Antibody substitutions against a RelE/StbE family toxin

The target is an addiction module RelE/StbE family toxin from Alphaproteobacteria: MRIRATSSAERDLVGIRRYISVDNPRAAQRVVGRIRSSAMRLVDQPEIGRPGERDGTREWVVSGLPYIIVYRVDWTRAEIVLLNVFHGAQDR

The starting antibody Fv, numbered sequentially along each chain: VH: EVHLQQSGPELVKPGASVKMSCKTSGYTFTDFMMHWMKQSHGKSLEWIGGIITLLDVPTYNQKFKVRATLTVGRSSSTAYMDLRSLTSEDSAVYYCVRADQESLGAFDVWGAGTTVTVSS VL: DIVLTQSPGSLTVSLGQRATISCRASESVTYKGFTFMHWYQQKPGQSPKLLIYRASTLAFGIPARFNGSGSGTDFALTINPVEADDVATYFCQQSLKLPLTFGGGTKLEIK

Predicted structure:
């Protein structure tokens, strides 16, 4: 299995990095890096996330951080498709 | 059992600072974000800020950012809030609360609160 | 800031009846198919307790007579049937945008 991020998921990661970088640029890089590392777990265990609120999606909690990765498994293409990265405190 | 033990009540004069603590037990401290809330008597809750305990990364409500500092002692599984330049408007109960990621920012475990009284 | 307006401010019901508490957000708290609205119960002299998260999911150990509904800007907490143990103030909370905000509260009393 390989990971592919949608443009929506990439925008979510850019937003997270930008928001944290205002006050703490080194922390922003560490947070985004940890989110990406956590997502790599899905390569080995595609169904480890719980069934998501939206049909056909799964949700994977990033341990130690306030983020959930929303993804789907495309078995036909052997892909993990990252759809979004959410948290409950993101300023827009 | 998951428990958040908050420090005892504080009686202070205007202009003072307080540092309150929240010692945790029954779970892995760095797995969850910690938040701080203010509740004035008979009123609703205000969010002060939250801290990513694993990485020591705080985020503040702009209303409190100048006067509040959130820190952690990871080895002691303890979160701290330092609140400065107190006025009578700061008399309230202050809660530490654990945030649950699966709920998208709900607060599943609450401390009992630290009462702060600012008297003139 | 997202302002949460609860109504009513207080509510008196008889035992065994239905209580409905409304929470209106000043902007949508449903984003990309996810809802960032939660409900808490605070009994006199106690800390708040999580009742419902993501609008409609019961927190651990919360009885099914508590029900949450709504999306976008309009949300409701329904208690049916109301029991004596439900005397409390109820708060809604949004987690979509900073600062995180709470509703003003609804006090429930038994007649």
């Amino acid at each position: 299995m390989r990971i592919r991020a949608t443009s929506s998921a990439e925008r979510d990661l850019v937003g997270i990095r930008r928001y944290i970088s205002v006050d703490n640029p080194r922390a922003a890089q560490r947070v985004v890096g940890r989110i990406r590392s956590s997502a790599m777990r899905l390569v080995d265990q595609p169904e480890i996330g719980r069934p998501g609120e939206r049909d056909g999606t799964r949700e994977w909690v990033v341990s130690g951080l306030p983020y959930i990765i929303v993804y789907r498994v495309d078995w036909t293409r052997a892909e993990i498709v990252l759809l979004n990265v959410f948290h409950g405190a993101q300023d827009r | 059992e998951v428990h958040l033990q908050q420090s005892g009540p504080e009686l202070v004069k205007p202009g003072a600072s307080v540092k309150m603590s929240c010692k945790t037990s029954g779970y892995t401290f760095t797995d969850f974000m910690m938040h701080w809330m203010k509740q004035s008597h008979g009123k609703s809750l205000e969010w002060i800020g939250g801290i990513i305990t694993l990485l020591d990364v705080p985020t503040y409500n702009q209303k409190f950012k100048v006067r509040a500092t959130l820190t952690v002692g990871r080895s002691s599984s303890t979160a701290y809030m330092d609140l400065r330049s107190l006025t009578s408007e700061d008399s309230a109960v202050y809660y530490c609360v654990r945030a649950d990621q699966e709920s998208l920012g709900a607060f599943d475990v609450w401390g009992a609160g630290t009462t702060v009284t600012v008297s003139s | 800031d997202i302002v949460l307006t609860q109504s009513p401010g207080s509510l008196t019901v008889s035992l065994g009846q239905r209580a409905t508490i409304s929470c209106r957000a000043s902007e949508s708290v449903t984003y990309k198919g996810f809802t960032f609205m939660h409900w808490y119960q605070q009994k006199p002299g106690q800390s708040p307790k999580l009742l419902i998260y993501r609008a409609s999911t019961l927190a651990f150990g919360i009885p099914a007579r508590f029900n949450g509904s709504g999306s976008g800007t309009d949300f409701a907490l329904t208690i049916n049937p109301v029991e004596a143990d439900d005397v409390a103030t109820y708060f809604c909370q949004q987690s979509l945008k900073l600062p995180l905000t709470f509703g003003g509260g609804t006090k429930l009393e038994i007649k």

All structures and binding outcomes here were predicted by a model, not measured.

1. Heavy-chain L54N replaced a CDR-H2 leucine lying against target R34 and G64, and light-chain L100R a CDR-L3 leucine against target A89. The mutant was a poorer predicted binder than the starting design, which remained the incumbent. The asparagine hydrogen-bonded to the G64 backbone but left R34, while the arginine only grazed target H87 and G88. Lost nonpolar contact may have outweighed the new bond.

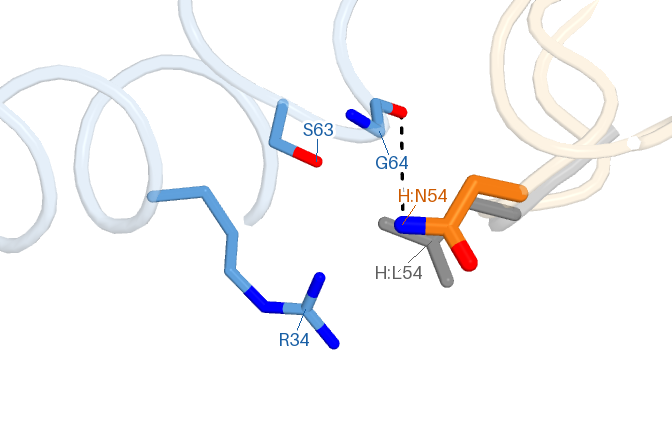
Heavy-chain L54N beside target R34, S63 and G64, with the old side chain gray, the new one orange and target residues blue. Only one of the repeated predictions is pictured each time, with dashes for its possible hydrogen bonds; some don't hold up in repeat predictions, and the text doesn't count them.

2. Heavy-chain T30A and F32L changed CDR-H1, where the threonine brushed target G64 and the phenylalanine had no consistent target contact. The pair was predicted to be harmful and was dropped. The model could not place this mutant confidently, so contacts offer no explanation.

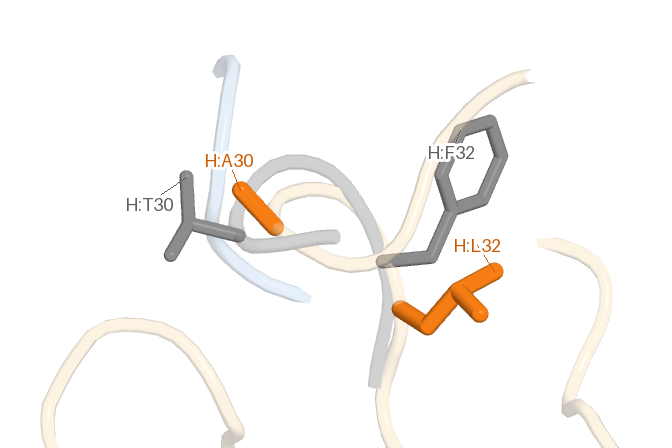
Heavy-chain T30A and F32L, with no target residue near enough to draw.

3. Light-chain S95A and L96H altered CDR-L3, where the serine rested against target G88 and the leucine skimmed G88 and Q90. Predicted binding hardly moved, and the incumbent stayed. Alanine lightly touched G88 and histidine target R92, suggesting that neither original side chain contributed much.

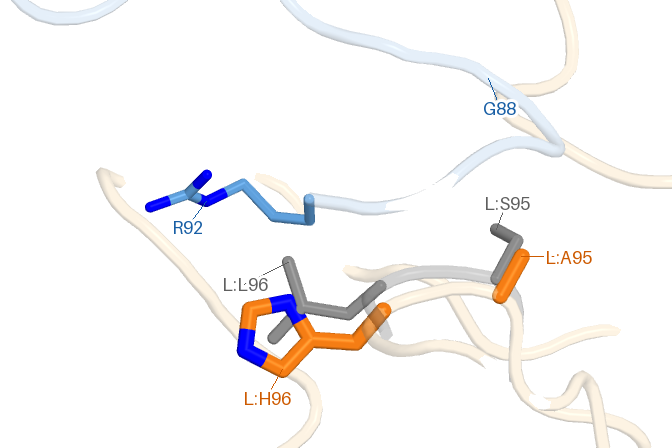
Light-chain S95A and L96H near target G88 and R92.

4. Heavy-chain E102I replaced a CDR-H3 glutamate that met target V61 and formed a salt bridge with R50. Light-chain Y31S removed a CDR-L1 tyrosine that lay against target F86 and hydrogen-bonded to R92. The pair was predicted to be harmless but no help, and was not kept. Isoleucine still met R50 and V61, while serine scarcely reached F86. The salt bridge and the tyrosine both seemed dispensable.

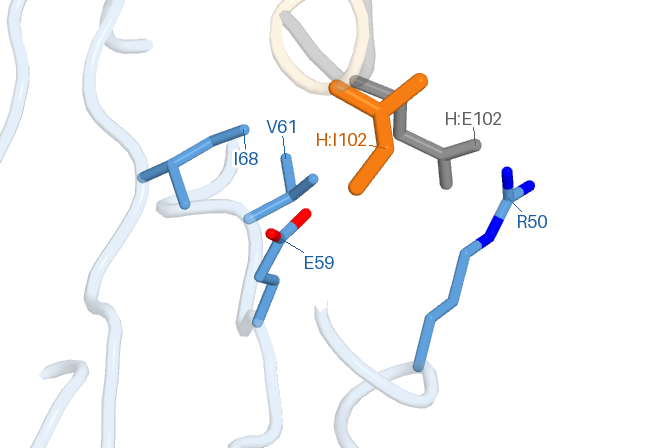
Heavy-chain E102I among target R50, E59, V61 and I68.

5. Heavy-chain E102L replaced the same R50-bridging glutamate, and light-chain L98N a CDR-L3 leucine touching target Y19 and A89. By the model, this mutant was more likely to bind, and it became the incumbent. Leucine 102 lay against R50 and V61, much as isoleucine had, and asparagine kept Y19 but left A89. A polar residue may suit position 98 better, though neither substitution was tested alone.

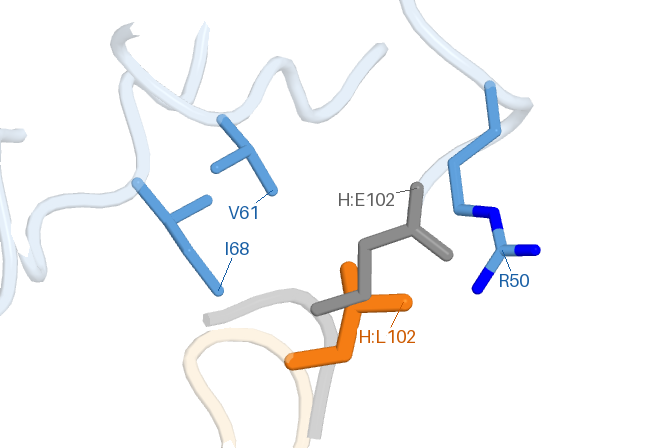
Heavy-chain E102L beside target R50, V61 and I68.

6. Heavy-chain L54I changed the leucine against target G64, and light-chain Y31L the tyrosine against target F86 and R92. The model rated the mutant less likely to bind, so it was discarded. Isoleucine retained G64, while leucine 31 only brushed F86. Since serine had been tolerated at 31, the branched isoleucine may have fitted poorly, but the contacts do not settle this.

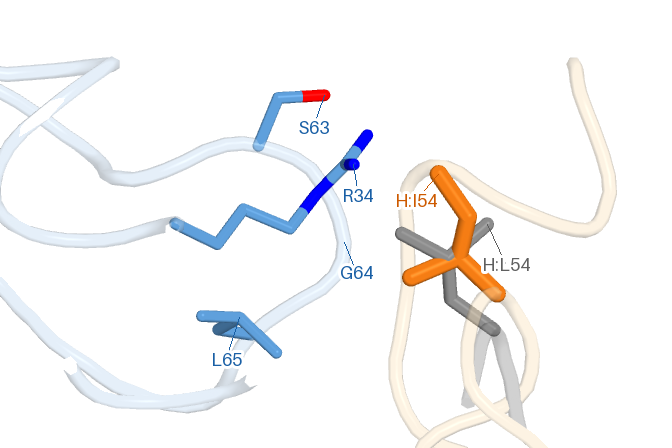
Heavy-chain L54I near target R34, S63, G64 and L65.

7. Heavy-chain M33L changed a CDR-H1 contact with target P66, heavy-chain L102A shortened the residue against target R50 and V61, and light-chain F36L replaced a CDR-L1 ring against target F86. The result was a better predicted binder, and all three were carried forward. Leucine 33 reached target L65 as well as P66, leucine 36 kept F86, and alanine made only faint contacts. Heavy-chain L104 now met F86 and heavy-chain D31 formed a backbone hydrogen bond with target G64, although some CDR-H2 contacts disappeared. Smaller side chains may have let the loops settle differently.

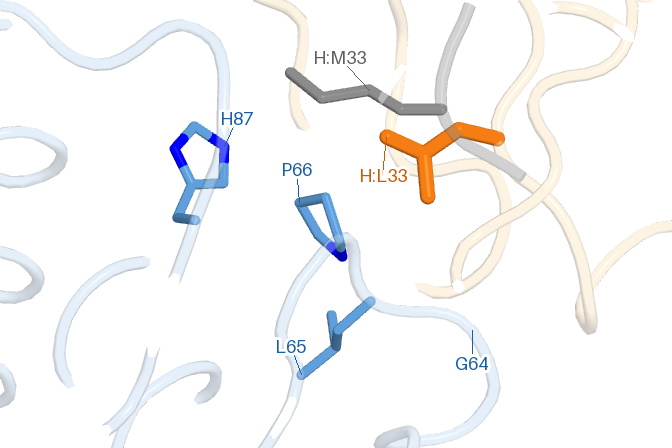
Heavy-chain M33L beside target G64, L65, P66 and H87.

8. Light-chain Y31G removed the tyrosine against target F86 and R92, L36F restored a ring where leucine met F86, and N98L replaced an asparagine grazing target Y19 and A89 to D91. Predicted binding was far poorer, and the incumbent stood. Glycine made no lasting contact, phenylalanine met target G88 instead of F86, and leucine returned to Y19 and A89. Heavy-chain L104 also lost F86, so reduced coverage of that ring may have contributed.

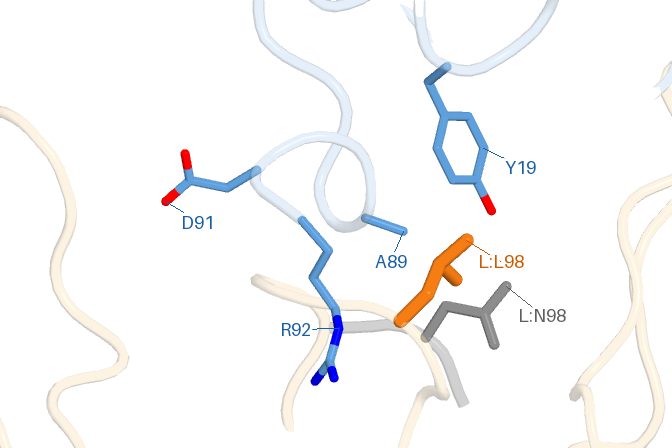
Light-chain N98L near target Y19, A89, D91 and R92.

9. Light-chain Y31A and N98G shrank the tyrosine against target F86 and R92 and the asparagine loosely near target Y19 and A89. The mutant was about as likely to bind, by the model, and was set aside. Alanine brushed F86, glycine brushed A89, and light-chain K32 gained contact with F86. Apparently neither position needed a large side chain.

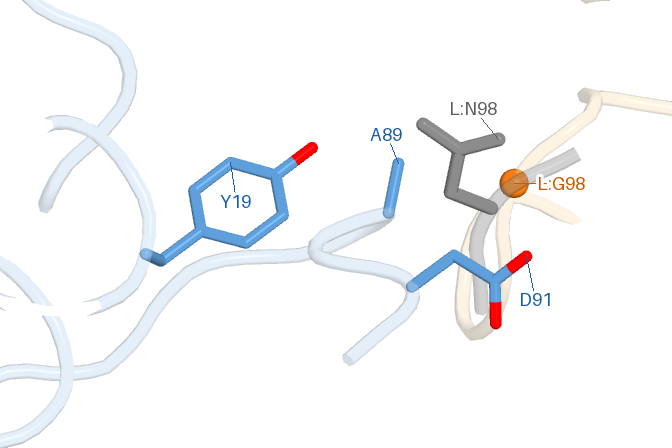
Light-chain N98G near target Y19, A89 and D91.

10. Light-chain R54E reversed a CDR-L2 charge that formed salt bridges with target E53 and E59, close to target R50. Light-chain K97R changed a CDR-L3 lysine skimming target A89 and Q90. Together they were predicted to be very harmful and were rejected. Glutamate paired with R50, arginine 97 made little contact, and the pose shifted, taking heavy-chain L104 and light-chain Y31 off target F86. Losing the bridges to both target glutamates was the likeliest cause.

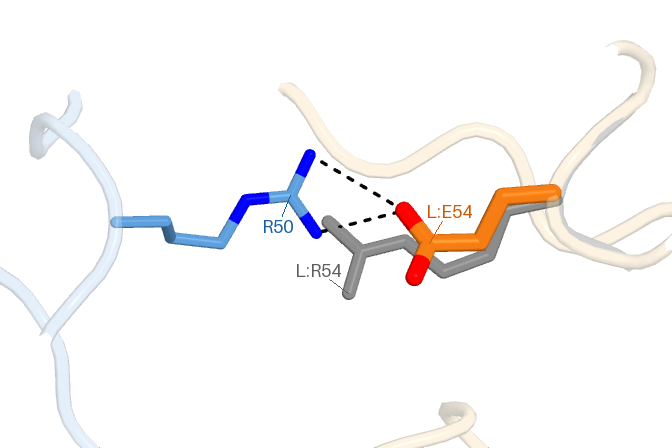
Light-chain R54E near target R50, with the old binder laid onto the new pose.

11. Heavy-chain L33T replaced the leucine against target L65 and P66. Light-chain K32Y removed a CDR-L1 salt bridge to target D12, and light-chain S95N changed a residue whose backbone bonded to target A89. This mutant was a poorer predicted binder and was not retained. Threonine kept only P66, tyrosine met target N84 and hydrogen-bonded to R11, and the A89 bond survived. Heavy-chain D31 lost its bonds to target S63 and G64. Weaker packing at 33 or the missing salt bridge could have been responsible.

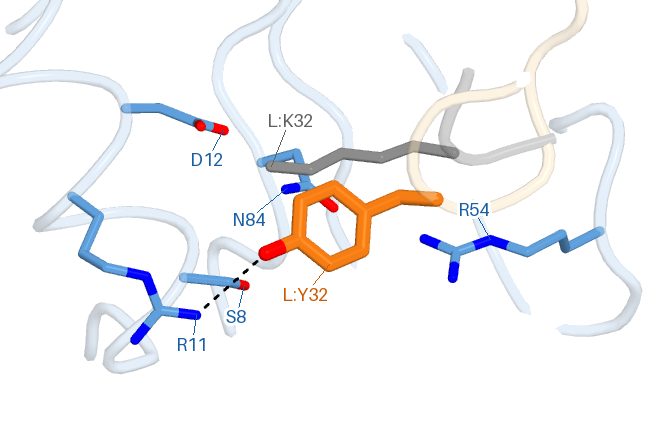
Light-chain K32Y among target S8, R11, D12, R54 and N84.

12. Heavy-chain G105Y put a ring on a CDR-H3 glycine without regular target contact, and light-chain Y31M replaced the tyrosine against target F86 and R92. The pair was predicted to be helpful and gave a new incumbent. Tyrosine 105 reached target P66, G88 and A89, methionine kept F86, and light-chain L96 gained a backbone hydrogen bond with target Q90. Filling unused space with the ring plausibly helped, although its effect was not isolated.

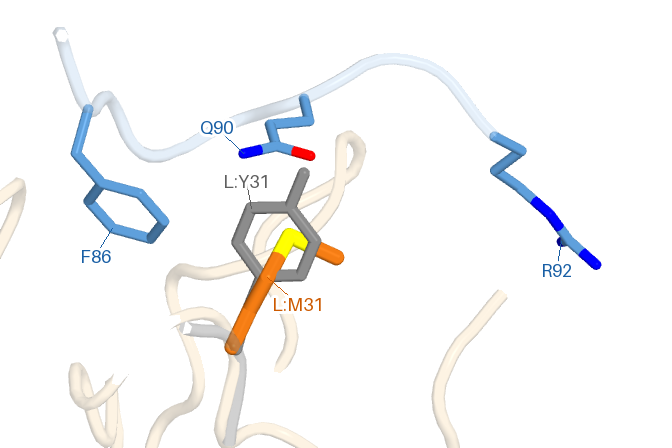
Light-chain Y31M near target F86, Q90 and R92.

13. Heavy-chain A102D changed the alanine grazing target R50, V61 and I68, and light-chain T30S a CDR-L1 residue with no stable target contact. The model saw little difference, so the incumbent remained. Serine stayed out of contact, and aspartate formed a salt bridge with R50 but sat near target E59. Attraction and repulsion may have cancelled.

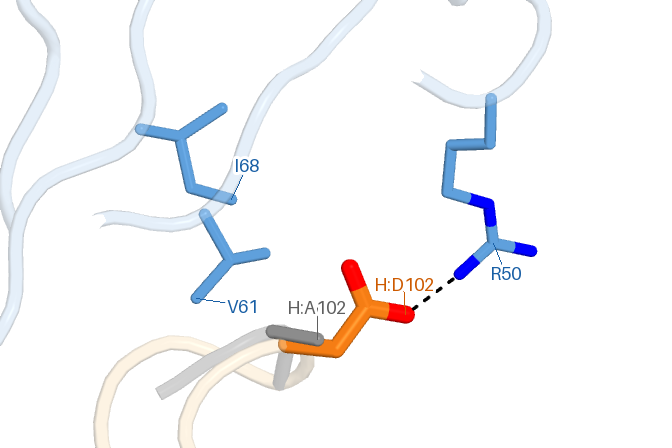
Heavy-chain A102D beside target R50, V61 and I68.

14. Light-chain M31Y restored tyrosine where methionine touched target F86, and N98L replaced an asparagine whose backbone bonded to target Q90. By the model, the mutant was far less likely to bind, and it was dropped. Tyrosine regained target R92 and leucine met target A89, but the Q90 bond vanished and light-chain K32 left F86. Both mutants restoring leucine 98 had fared much worse, making it the main suspect, perhaps because it disturbed backbone pairing with the target.

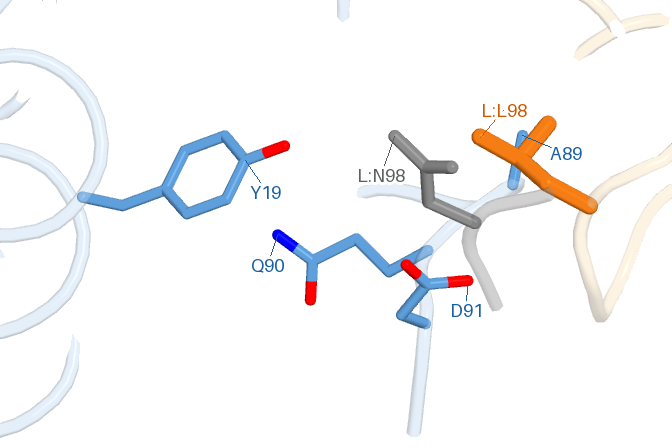
Light-chain N98L near target Y19, A89, Q90 and D91.

15. Heavy-chain Q101E charged a CDR-H3 glutamine lying loosely along target V61 to P66, and light-chain V29A trimmed a CDR-L1 residue with no steady target contact. They were predicted to be harmless, without gain, and were not adopted. Glutamate met V61, G64 and L65 and hydrogen-bonded to the G64 backbone, while alanine remained out of contact. The cost of shielding a charge from water may have offset the bond.

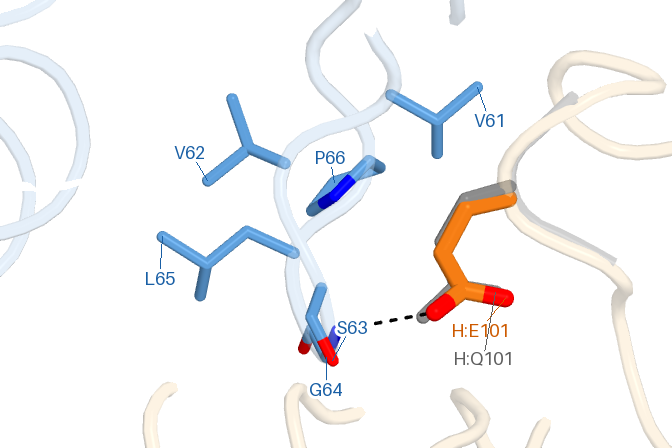
Heavy-chain Q101E along target V61 to P66.

16. Light-chain V29A and T30S shortened neighboring CDR-L1 residues, neither in regular contact with the target. Predicted binding was essentially unchanged, and the incumbent stayed. The replacements made no steady contact either, which probably explains the indifference.

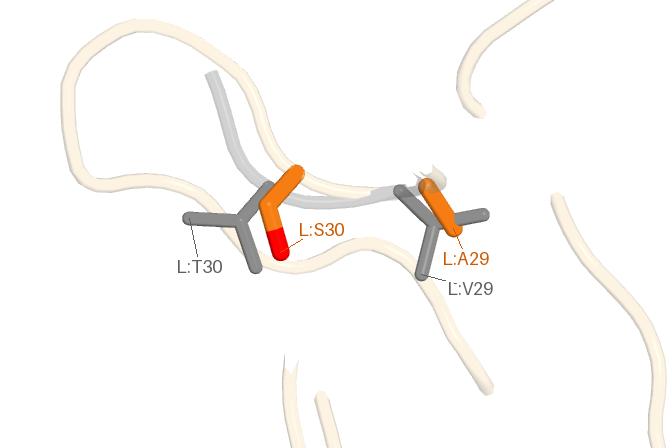
Light-chain V29A and T30S, with no target residue close enough to show.

17. Heavy-chain L33M changed the leucine against target L65 and P66, heavy-chain Q101E the glutamine skimming target V61 to P66, and light-chain T30S the noncontacting threonine. The mutant was neither a better nor a poorer predicted binder and was passed over. Methionine kept only P66, glutamate touched the target lightly, and serine made no steady contact. Contact between position 33 and L65 therefore seemed optional here.

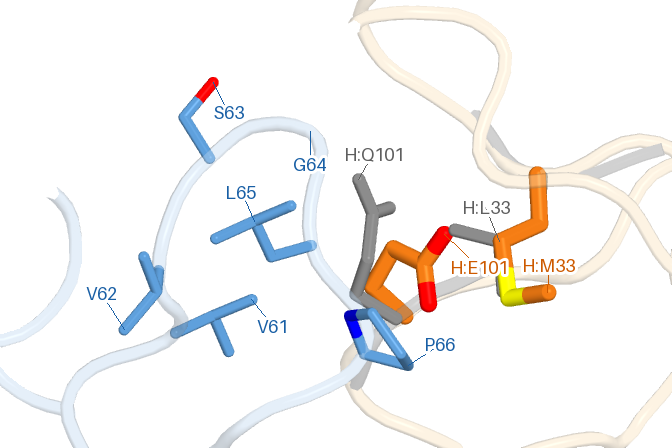
Heavy-chain Q101E and L33M beside target V61 to P66.

18. Heavy-chain Q101E again replaced the glutamine along target V61 to P66, while light-chain M31G and K97I removed side chains touching target F86 and Q90, respectively. The model rated the mutant level with the incumbent, which was kept. Glutamate bonded to the target G64 backbone, glycine hardly reached F86, and isoleucine met target R92. Methionine 31 thus appeared expendable, pointing indirectly to heavy-chain Y105 as the source of the gain in mutant 12.

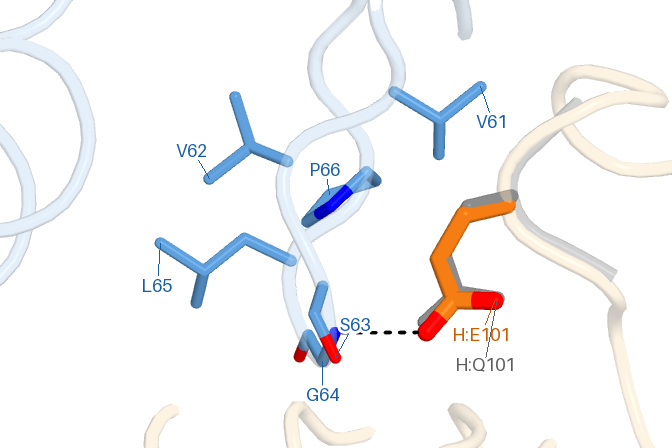
Heavy-chain Q101E near target V61, G64 and L65.

Mutant 12 was the best overall, a far better predicted binder than the start, with a confidently modelled interface. It carried heavy-chain M33L, E102A and G105Y and light-chain Y31M, F36L and L98N.

Its sequence: VH: EVHLQQSGPELVKPGASVKMSCKTSGYTFTDFLMHWMKQSHGKSLEWIGGIITLLDVPTYNQKFKVRATLTVGRSSSTAYMDLRSLTSEDSAVYYCVRADQASLYAFDVWGAGTTVTVSS VL: DIVLTQSPGSLTVSLGQRATISCRASESVTMKGFTLMHWYQQKPGQSPKLLIYRASTLAFGIPARFNGSGSGTDFALTINPVEADDVATYFCQQSLKNPLTFGGGTKLEIK

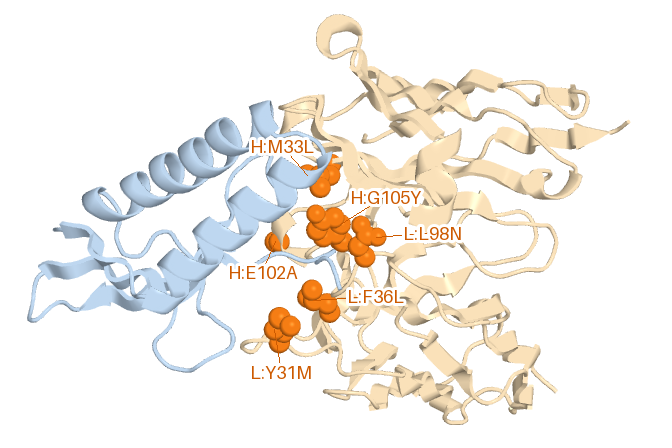
The final complex, with the target pale blue, the binder pale orange and side chains that differ from the start as orange spheres.

The predictions favor nonpolar coverage of two target patches. Heavy-chain L33, I52 and L55 covered L65 and P66, with heavy-chain Y105 spanning P66, G88 and A89. Heavy-chain L104 and light-chain F34 and L36 surrounded target F86. They also favor positive charges at light-chain 54, facing target E53 and E59, and probably at light-chain 32, facing target D12. CDR-L3 bound target A89 and Q90 largely through backbone hydrogen bonds, and asparagine at light-chain 98 suited that arrangement. Light-chain 29 to 31 and heavy-chain 101 and 102 were fairly tolerant, and a salt bridge to target R50 brought no evident benefit. Although the substitutions were always tested in groups, the predictions argue most against leucine at light-chain 98 and an acid at light-chain 54, and more tentatively against replacing heavy-chain L54.